# Side-chain swaps in an antibody Fv against a polymorphic toxin type 24 domain-containing protein

Target sequence: MVARGTICRWQDGPKNGTLYKTDPETGKVTNYTTYDSDGRALKHVDLEGSPHGGVETPHVVEYARNENPKTGQVFVRPSRSVRAAFPWEIP

Starting Fv: VH: QVQLVQSGAEVKKPGASVKVSCKASGYTFTSSNINWMRQAPGQGLEWMGWISPFFLYTTYADKFQGRVTFTLDTSISTAYMELSRLRSDDTAVYYCARFNKEPPPHYEVDIWGQGTLVTVSS VL: DVVMTQSPLSLPVTLGQPASISCRSSQSLLYDDGRNMLHWYLQKPGQSPQLLIYEASNRDSGVPDRFSGSGSGTDFTLKISRVEAEDVGVYYCMQLMYIPFTFGQGTKLEIK

Folding the sequences together gives this model.
Amino acid sequence: MVARGTICRWQDGPKNGTLYKTDPETGKVTNYTTYDSDGRALKHVDLEGSPHGGVETPHVVEYARNENPKTGQVFVRPSRSVRAAFPWEIP
Amino acid sequence: QVQLVQSGAEVKKPGASVKVSCKASGYTFTSSNINWMRQAPGQGLEWMGWISPFFLYTTYADKFQGRVTFTLDTSISTAYMELSRLRSDDTAVYYCARFNKEPPPHYEVDIWGQGTLVTVSS
Amino acid sequence: DVVMTQSPLSLPVTLGQPASISCRSSQSLLYDDGRNMLHWYLQKPGQSPQLLIYEASNRDSGVPDRFSGSGSGTDFTLKISRVEAEDVGVYYCMQLMYIPFTFGQGTKLEIK
């Protein structure tokens, strides 16, 4: 699912991996997303940009896991709350 | 042996700039961030910010935003700190130090350079 | 910013006696995985700081076992079981959980 807004577009990615985005002019990393063993988002970290939910960058959106009880399919949704990034979350 | 070696002491006049170098050896330079701290004479330690060599990401403490610039030359494993519009209260020993991200990652500031005294006097 | 408060700021100690230094943070430094992002440093006279204890309680390589760290969350203690002449200097606690990194004011240990 791709929802309007930046958070939902990171739901799927490399299994046990990290997807980095860079500013094309500077090469500087501006955000990244980490993924679980199934390629579902764990957290999205914005290193630059506008505050989100009143929290300045660097900030983190964590993803909650949900399972479809009929199919067993797992999907993720961004947490409603945003927190400041920890130092080890800043590349 | 992991080591950070800094450039020598500098004497500057108010309004000038200073650029301190920090050459790393004994580890993979791009694997860990370089912090910059300073310590005014007889005072405690103050964090100025850091730079990630791999991701080119910098963070400056608010106090120094707009006056300090961190740069790298990865071909010689060297980090630089430039502080501009110097004032007499910028007189301090400036340290570079590694935020260690090498396995096992304990995320500590473990290795410090020997320090660079910058004296700002009229 | 996280405020780090050390006590005492001056610590005269008789050689061979124990010493204890307190560090308190204005916010919890306990991470979800059980680590405390609090480190201890010694700055000997004329030298750069050197790491003693990482993550509140783990001695760095080569640090004598007379140094020990304890505590969790907001209250931390560095202990020296028997002070030696080489232990003279300024001790700093440093939090590495939140940007900007912040230090305690320092505790100057002297032999009396």
């Amino acid at each position: 699912m791709v929802a309007r807004g930046t958070i939902c577009r990171w739901q799927d990615g490399p299994k046990n991996g990290t997807l980095y985005k860079t500013d094309p002019e500077t090469g500087k990393v501006t955000n990244y997303t980490t993924y679980d063993s199934d390629g579902r988002a764990l957290k999205h970290v914005d290193l630059e940009g506008s505050p989100h939910g009143g929290v300045e960058t660097p900030h983190v959106v964590e993803y909650a896991r949900n399972e479809n009880p009929k199919t067993g399919q797992v999907f993720v949704r961004p947490s409603r709350s945003v927190r400041a990034a920890f130092p080890w979350e800043i590349p | 042996q992991v080591q950070l070696v800094q450039s020598g002491a500098e004497v500057k006049k108010p309004g000038a700039s200073v650029k301190v170098s920090c050459k790393a050896s004994g580890y993979t330079f791009t694997s860990s961030n370089i912090n910059w701290m300073r310590q005014a004479p007889g005072q405690g330690l103050e964090w100025m910010g850091w730079i990630s060599p791999f991701f080119l990401y910098t963070t400056y403490a608010d106090k120094f935003q707009g006056r300090v610039t961190f740069t790298l030359d990865t071909s010689i494993s060297t980090a630089y700190m430039e502080l501009s519009r110097l004032r007499s209260d910028d007189t301090a020993v400036y340290y570079c130090a590694r935020f260690n991200k090498e396995p096992p990652p304990h995320y500590e500031v473990d290795i410090w350079g020997q320090g660079t005294l910058v004296t700002v006097s009229s | 910013d996280v405020v780090m408060t050390q006590s005492p700021l001056s610590l005269p100690v008789t050689l061979g006696q124990p010493a204890s230094i307190s560090c308190r943070s204005s916010q919890s430094l306990l991470y979800d995985d059980g680590r405390n992002m609090l480190h201890w440093y010694l700055q000997k006279p004329g030298q750069s700081p050197q790491l003693l204890i990482y993550e509140a309680s783990n001695r760095d390589s080569g640090v004598p076992d007379r140094f020990s760290g304890s505590g969790s969350g907001t209250d931390f203690t560095l202990k020296i079981s028997r002070v030696e002449a080489e232990d003279v200097g300024v001790y700093y606690c440093m939090q590495l959980m939140y940007i900007p990194f912040t230090f305690g004011q320092g505790t100057k240990l002297e032999i009396k």

The target is a polymorphic toxin type 24 domain-containing protein from Actinomycetes, or possibly one domain of it. Every structure and outcome here comes from computational prediction, with no assay behind it. Residues are numbered sequentially along each chain, and those of the antibody are marked heavy or light.

The site centres on the target's hydrophobic C-terminal end, where Pro87 and Trp88 sit in a helical turn flanked by the loop residues Phe86, Ile90 and Pro91. In the starting design, the light chain covers Phe86, Pro87 and Trp88. Heavy Trp50 spans target Pro87 and Ile90, heavy Tyr57 meets Leu47 and Ile90, and heavy Phe55 lies against Val29, Pro91 and the strand residue Tyr20.

## Heavy Tyr107 to Arg

Swapping heavy Tyr107 to Arg in CDR-H3 leaves predicted affinity about the same, so the start remains the running best. Both side chains rest on target Trp88. Arginine's flat guanidinium group can lie against an indole much as an aromatic ring does, which may explain the tolerance.

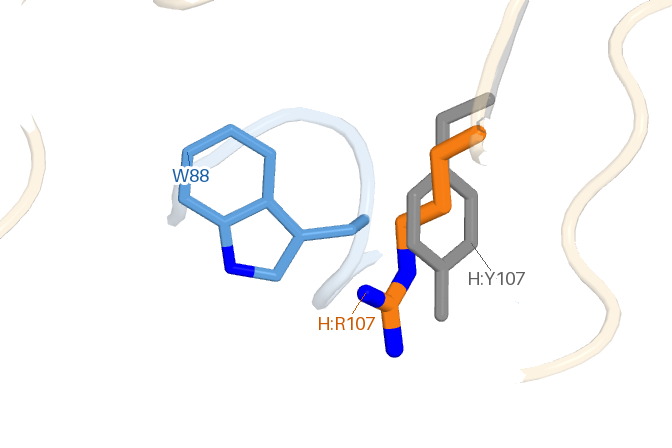
Heavy Tyr107 to Arg beside target Trp88, with the old side chain gray, the new one orange and the target blue. Here and below, any dashes link polar atoms that lie close in one sampled model; only those that persist from model to model count as bonds in the text.

## Heavy Thr58 to Pro and Thr59 to Ser

With heavy Thr58 to Pro and Thr59 to Ser in CDR-H2, the design ranks lower. Thr58 has no stable partner, Thr59 only grazes target Ile90, and the variant cannot be placed reliably. Proline may distort the backbone beside heavy Tyr57, although neither swap is tested alone.

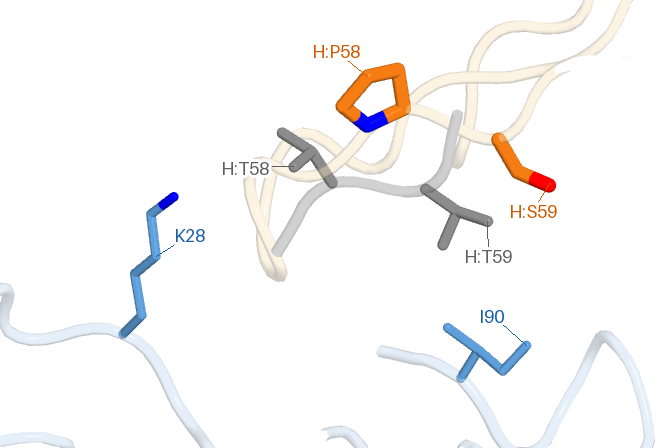
Heavy Thr58 to Pro and Thr59 to Ser, with target Lys28 and Ile90.

## Light Met37 to Ile

Light Met37 to Ile, in CDR-L1, ranks level with the running best and is not kept. The branched isoleucine preserves methionine's hydrophobic contact with target Trp88. Elsewhere, heavy Lys101 gains a hydrogen bond to the backbone of target Ile90, without evident benefit.

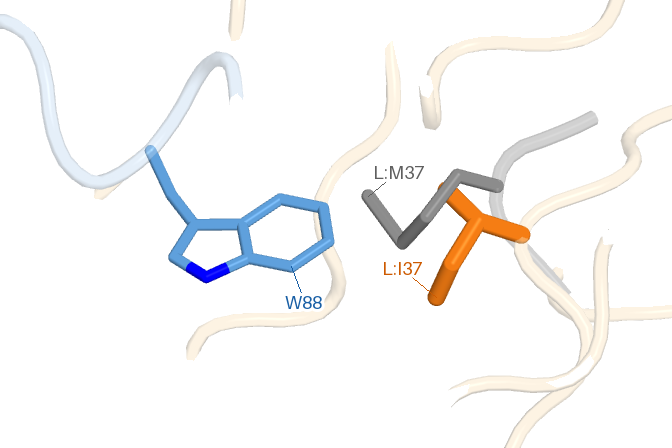
Light Met37 to Ile beside target Trp88.

## Light Tyr31 to His, Leu96 to Ser and Tyr98 to Gln

Combining light Tyr31 to His in CDR-L1 with Leu96 to Ser and Tyr98 to Gln in CDR-L3 makes little difference to the prediction. His31 keeps target Trp88, but both former tyrosine positions lose Phe86, and Ser96 stays as peripheral as leucine. A new contact between light Met97 and target Trp88 may compensate. None of the swaps is retained.

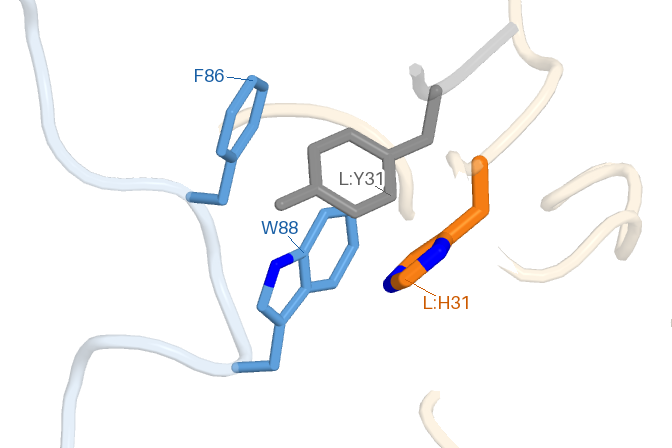
Light Tyr31 to His, with target Phe86 and Trp88.

## Light Leu96 to Ile

Predicted affinity holds steady when light Leu96 is swapped to Ile, and the running best is unchanged. Either isomer only brushes target Pro87 and Trp88, so moving the branch point probably alters little buried surface.

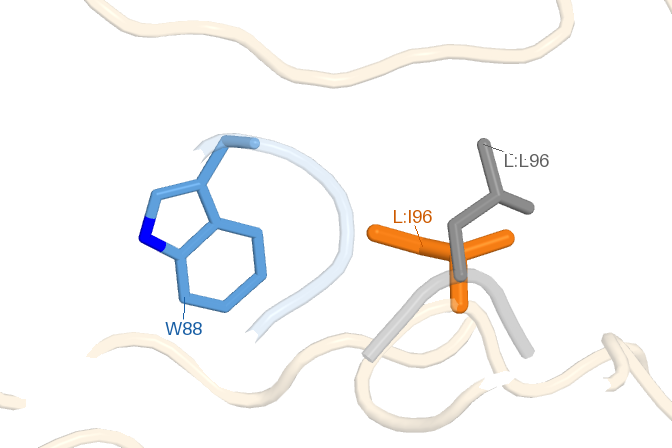
Light Leu96 to Ile near target Trp88.

## Heavy Asn33 to Met and light Met97 to Val

Heavy Asn33 to Met in CDR-H1, paired with light Met97 to Val in CDR-L3, comes out behind in the prediction. Beforehand, Asn33 skims target Ile90 and Pro91 while Met97 lies on Phe86; afterwards the binding geometry is uncertain. Valine may be too short for Phe86, or heavy position 33 may need a polar group.

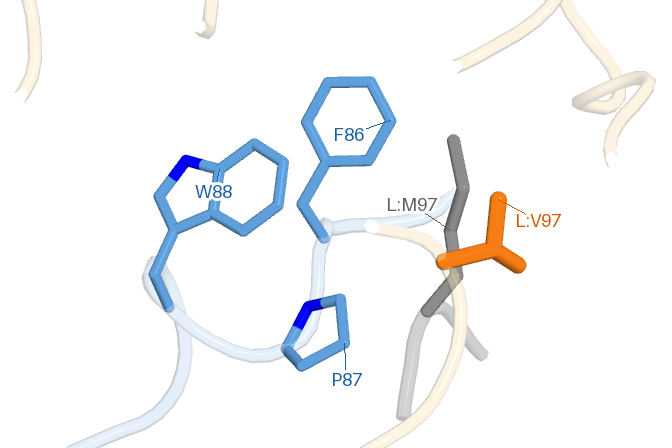
Light Met97 to Val, with target Phe86, Pro87 and Trp88.

## Light Met37 to Ile and Leu96 to Thr

The modelled interface improves with light Met37 to Ile and Leu96 to Thr, and this design becomes the running best. The contacts do not show why: position 37 still meets target Trp88, and position 96 remains marginal. Since Ile37 alone is neutral, the gain plausibly comes from the smaller, more polar threonine or from the pairing.

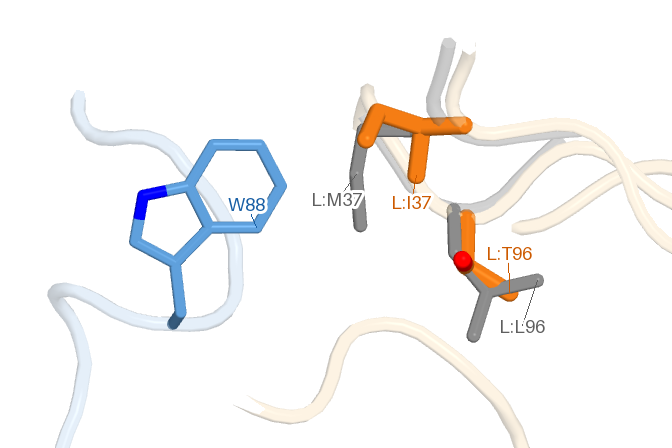
Light Met37 to Ile and Leu96 to Thr around target Trp88.

## Heavy Trp50 to Tyr and light Tyr31 to Thr

Together, heavy Trp50 to Tyr in CDR-H2 and light Tyr31 to Thr are expected to reduce affinity. In the running best, Trp50 covers target Pro87 and Ile90, and Tyr31 covers Phe86 and Trp88. The variant has no dependable placement. Both swaps shrink an aromatic surface, so either could be responsible.

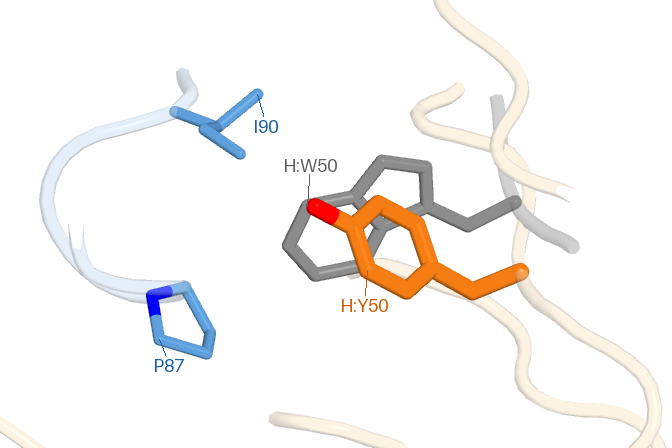
Heavy Trp50 to Tyr, with target Pro87 and Ile90.

## Heavy Asn33 to Gln

Heavy Asn33 to Gln ranks higher and joins the running best. Asparagine hardly reaches target Ile90, whereas glutamine hydrogen-bonds to its backbone. The extra methylene appears to bring the same amide group within range of the main chain, a polar foothold in this hydrophobic stretch. Heavy Phe54 also gains contact with target Pro91, and heavy Phe99 with Trp88.

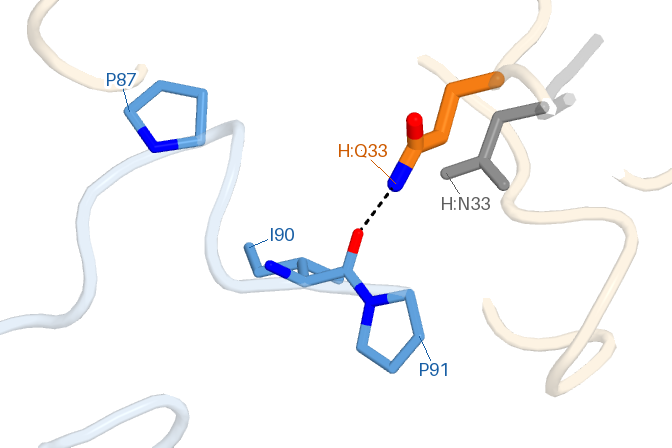
Heavy Asn33 to Gln, with target Pro87, Ile90 and Pro91.

## Heavy Tyr57 to Trp, light Tyr98 to Trp and light Ile99 to Arg

Predicted affinity is far lower with tryptophans at heavy 57 and light 98 and arginine at light 99. The original residues all meet nonpolar parts of the target: Tyr57 at Pro58 and Ile90, Tyr98 at Phe86, and Ile99 at Pro87. No trustworthy complex emerges for the variant. Larger rings may crowd the site, or a charge may be poorly accommodated beside Pro87.

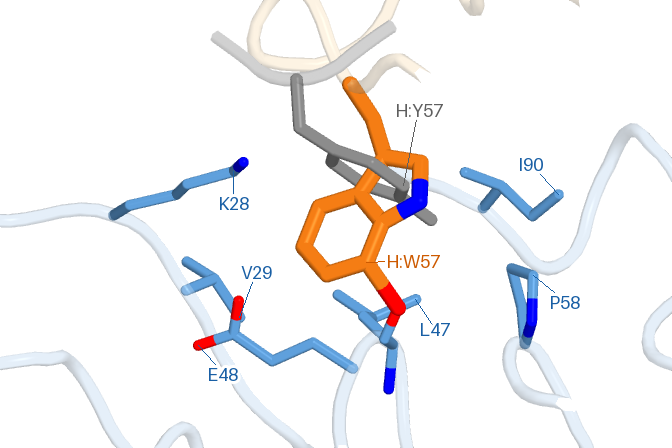
Heavy Tyr57 to Trp among target Lys28, Val29, Leu47, Glu48, Pro58 and Ile90.

## Heavy Gln33 to Lys, Tyr57 to Ile and Phe99 to Leu

A design carrying heavy Gln33 to Lys, Tyr57 to Ile and Phe99 to Leu roughly ties with the running best and is set aside. Lys33 keeps the hydrogen bond to the target's Ile90 backbone, suggesting that another long donor can serve. Ile57 trades target Pro58 and Ile90 for Pro91, while Leu99, in CDR-H3, lets go of Pro87 and Trp88. Heavy Phe55 and Lys101 also lose contacts, perhaps offset by heavy Tyr107 reaching target Pro87.

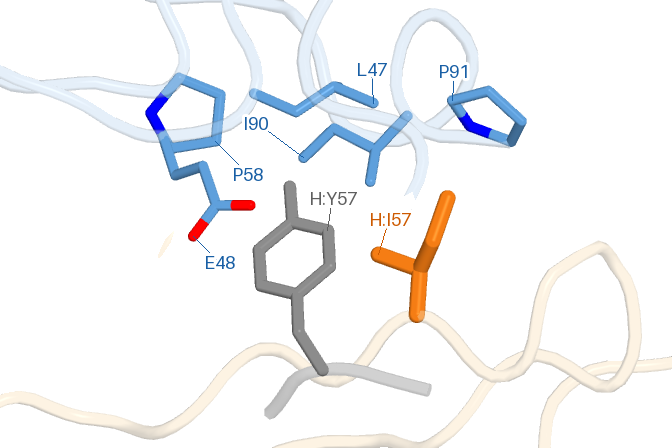
Heavy Tyr57 to Ile, with target Leu47, Glu48, Pro58, Ile90 and Pro91.

## Heavy Tyr107 to Leu, light Tyr31 to Glu and light Ile37 to Leu

The modelled interface deteriorates sharply with leucines at heavy 107 and light 37 and glutamate at light 31. The replaced residues all border target Trp88, and the variant's position is unresolved. Removing flat side chains around the indole while introducing a carboxylate is a likely cause, though the individual shares are unknown.

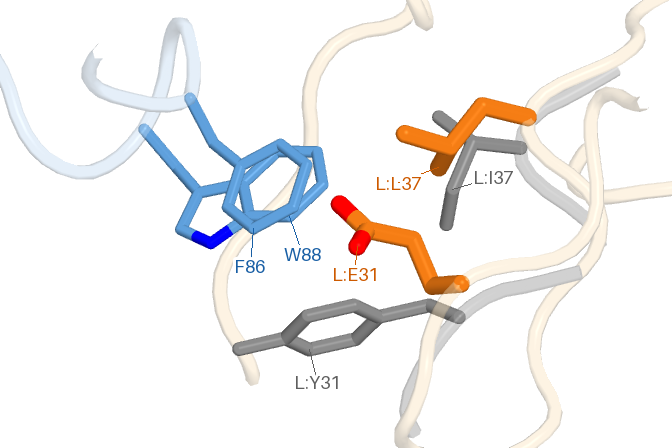
Light Tyr31 to Glu and Ile37 to Leu, superimposed on the earlier design's pose, with target Phe86 and Trp88.

## Light Met97 to Trp and Phe101 to Ile

Light Met97 to Trp with Phe101 to Ile, both in CDR-L3, ranks far lower. In the running best, Met97 fits against target Phe86 and Trp88, and Phe101 against Pro87; the new contacts cannot be assigned reliably. A rigid indole may not fit where flexible methionine does, and isoleucine forfeits the favorable pairing of an aromatic ring with proline.

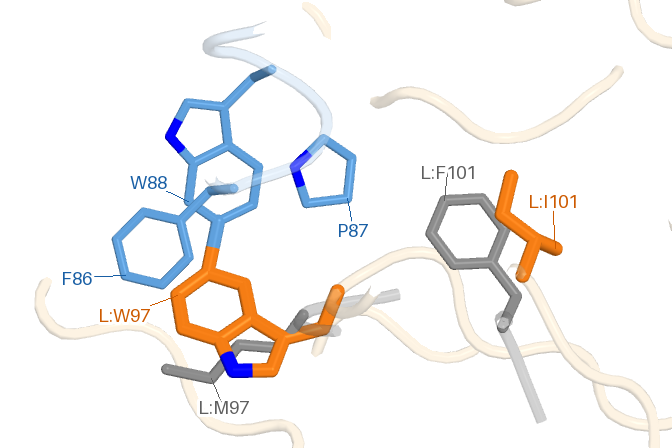
Light Met97 to Trp and Phe101 to Ile, with target Phe86, Pro87 and Trp88.

## Heavy Phe55 to Tyr, light Thr96 to Trp and light Ile99 to Leu

Swapping heavy Phe55 to Tyr in CDR-H2, light Thr96 to Trp and light Ile99 to Leu lowers predicted affinity. Phe55 contacts target Tyr20, Val29, Leu47 and Pro91, but tyrosine retains only Val29. Light Trp96 stays peripheral and Leu99 preserves contact with target Pro87. This pattern suggests that the added hydroxyl suits the hydrophobic patch poorly, although that swap is not isolated.

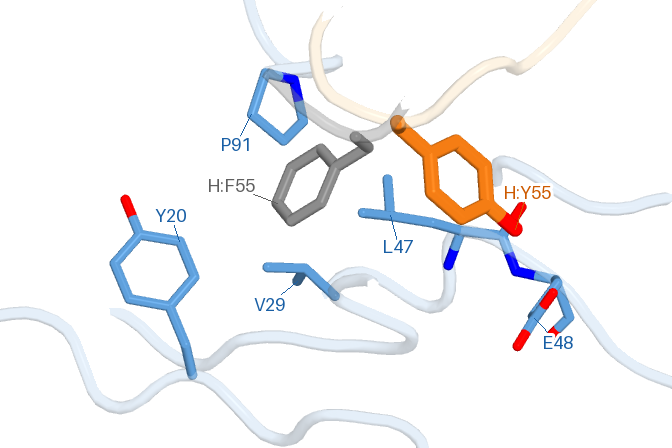
Heavy Phe55 to Tyr, with target Tyr20, Val29, Leu47, Glu48 and Pro91.

## Heavy Tyr107 to Arg, light Tyr98 to His and light Pro100 to Arg

With arginines at heavy 107 and light 100 and histidine at light 98, the design comes out far ahead in the prediction and becomes the running best. Local contacts explain little: Arg107 stays on target Trp88, His98 leaves Phe86 and merely skirts Pro87, and CDR-L3 position 100 has no consistent partner before or after.

The gains lie elsewhere. Heavy Gln33 adds a hydrogen bond to the backbone of target Pro87, heavy Pro53 reaches Pro91, and heavy Phe55 reaches Tyr32, while light Ile99 leaves Pro87. Arg107 alone is neutral in the starting design, so a reshaped CDR-L3 may help the Fv settle differently, but the credit belongs to the combination.

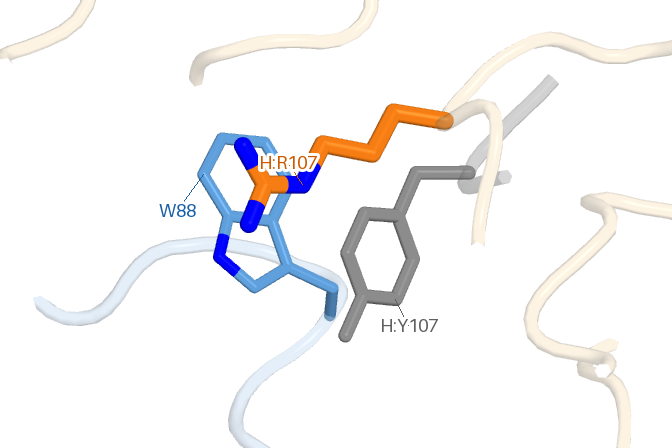
Heavy Tyr107 to Arg next to target Trp88.

## Heavy Tyr57 to Val, heavy Arg107 to Tyr and light Ile99 to Thr

Heavy Tyr57 to Val and Arg107 to Tyr, with light Ile99 to Thr, are expected to reduce affinity greatly. Val57 keeps target Leu47 and Ile90 but loses Pro58, and Tyr107 remains on Trp88. Thr99 exchanges packing against target Pro58 and Ala85 for a hydrogen bond to the Ala85 backbone.

Heavy Ser52 gains a bond to the backbone of target Ile90, yet heavy Pro53 loses Pro91, and heavy Phe55 loses Tyr32 and its main-chain bond to Pro91. The new polar contacts apparently cannot make up for looser packing.

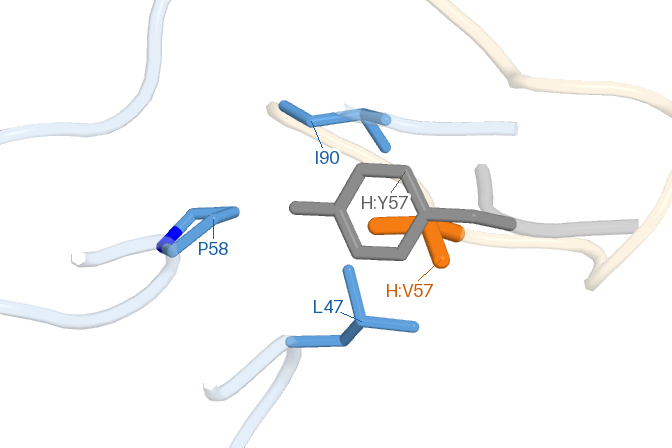
Heavy Tyr57 to Val, with target Leu47, Pro58 and Ile90.

## Light His98 to Met

Light His98 to Met leaves the ranking essentially unchanged, and histidine stays. Both residues make only glancing contact with target Pro87, which suggests that the running best does not depend on the imidazole itself.

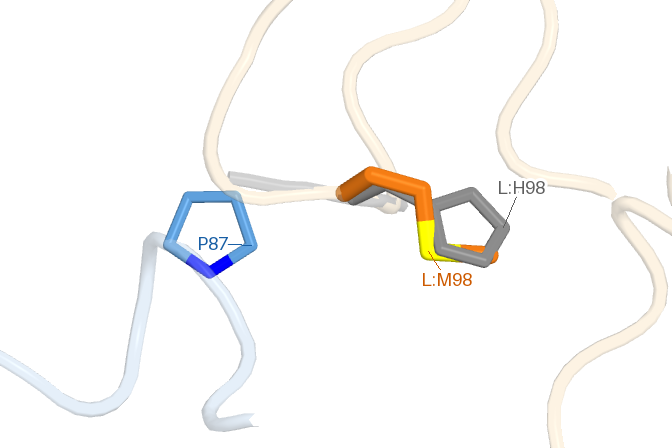
Light His98 to Met near target Pro87.

## The resulting design and the preferences of the site

The best design overall carries heavy Asn33 to Gln and Tyr107 to Arg, with light Met37 to Ile, Leu96 to Thr, Tyr98 to His and Pro100 to Arg. It ranks far higher than the start, and its interface is modelled with confidence.

Final Fv: VH: QVQLVQSGAEVKKPGASVKVSCKASGYTFTSSQINWMRQAPGQGLEWMGWISPFFLYTTYADKFQGRVTFTLDTSISTAYMELSRLRSDDTAVYYCARFNKEPPPHREVDIWGQGTLVTVSS VL: DVVMTQSPLSLPVTLGQPASISCRSSQSLLYDDGRNILHWYLQKPGQSPQLLIYEASNRDSGVPDRFSGSGSGTDFTLKISRVEAEDVGVYYCMQTMHIRFTFGQGTKLEIK

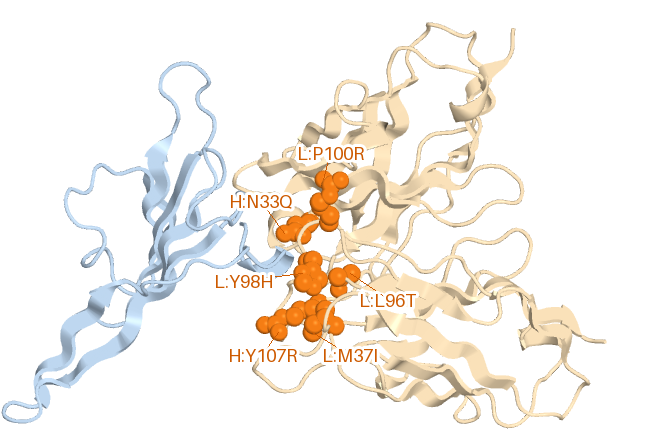
The whole final complex, with the target pale blue, the binder pale orange and side chains that differ from the start as orange spheres.

The predictions favor a largely aromatic, hydrophobic cradle for the target's C-terminal end. Heavy Trp50, heavy Phe99 and light Phe101 set rings against Pro87. Light Tyr31 and the flexible light Met97 cover Phe86, while Trp88 is bordered by that same tyrosine, isoleucine or methionine at light 37, and a flat group, arginine or tyrosine, at heavy 107. Heavy Phe55 supplies a nonpolar ring for target Tyr20, Val29, Tyr32 and Pro91, and heavy Tyr57 and light Ile99 provide hydrophobic bulk at Pro58.

The favored hydrogen bonds go to the target's backbone, from heavy Gln33, Ser52 and Lys101. A long donor at heavy 33 has the clearest support, since glutamine raises predicted affinity on its own. Light 96, 98 and 100 make little direct contact, and their benefits appear only in combinations.

The predictions disfavor shrinking several aromatics around target Pro87 and Trp88 at once, placing charge at light 31 or 99, putting tryptophan at heavy 57 or light 97, shortening both side chains that meet target Pro58, adding a hydroxyl at heavy 55, and introducing proline at heavy 58. Each of these cautions rests on combined swaps, so it marks a likely risk rather than an isolated effect.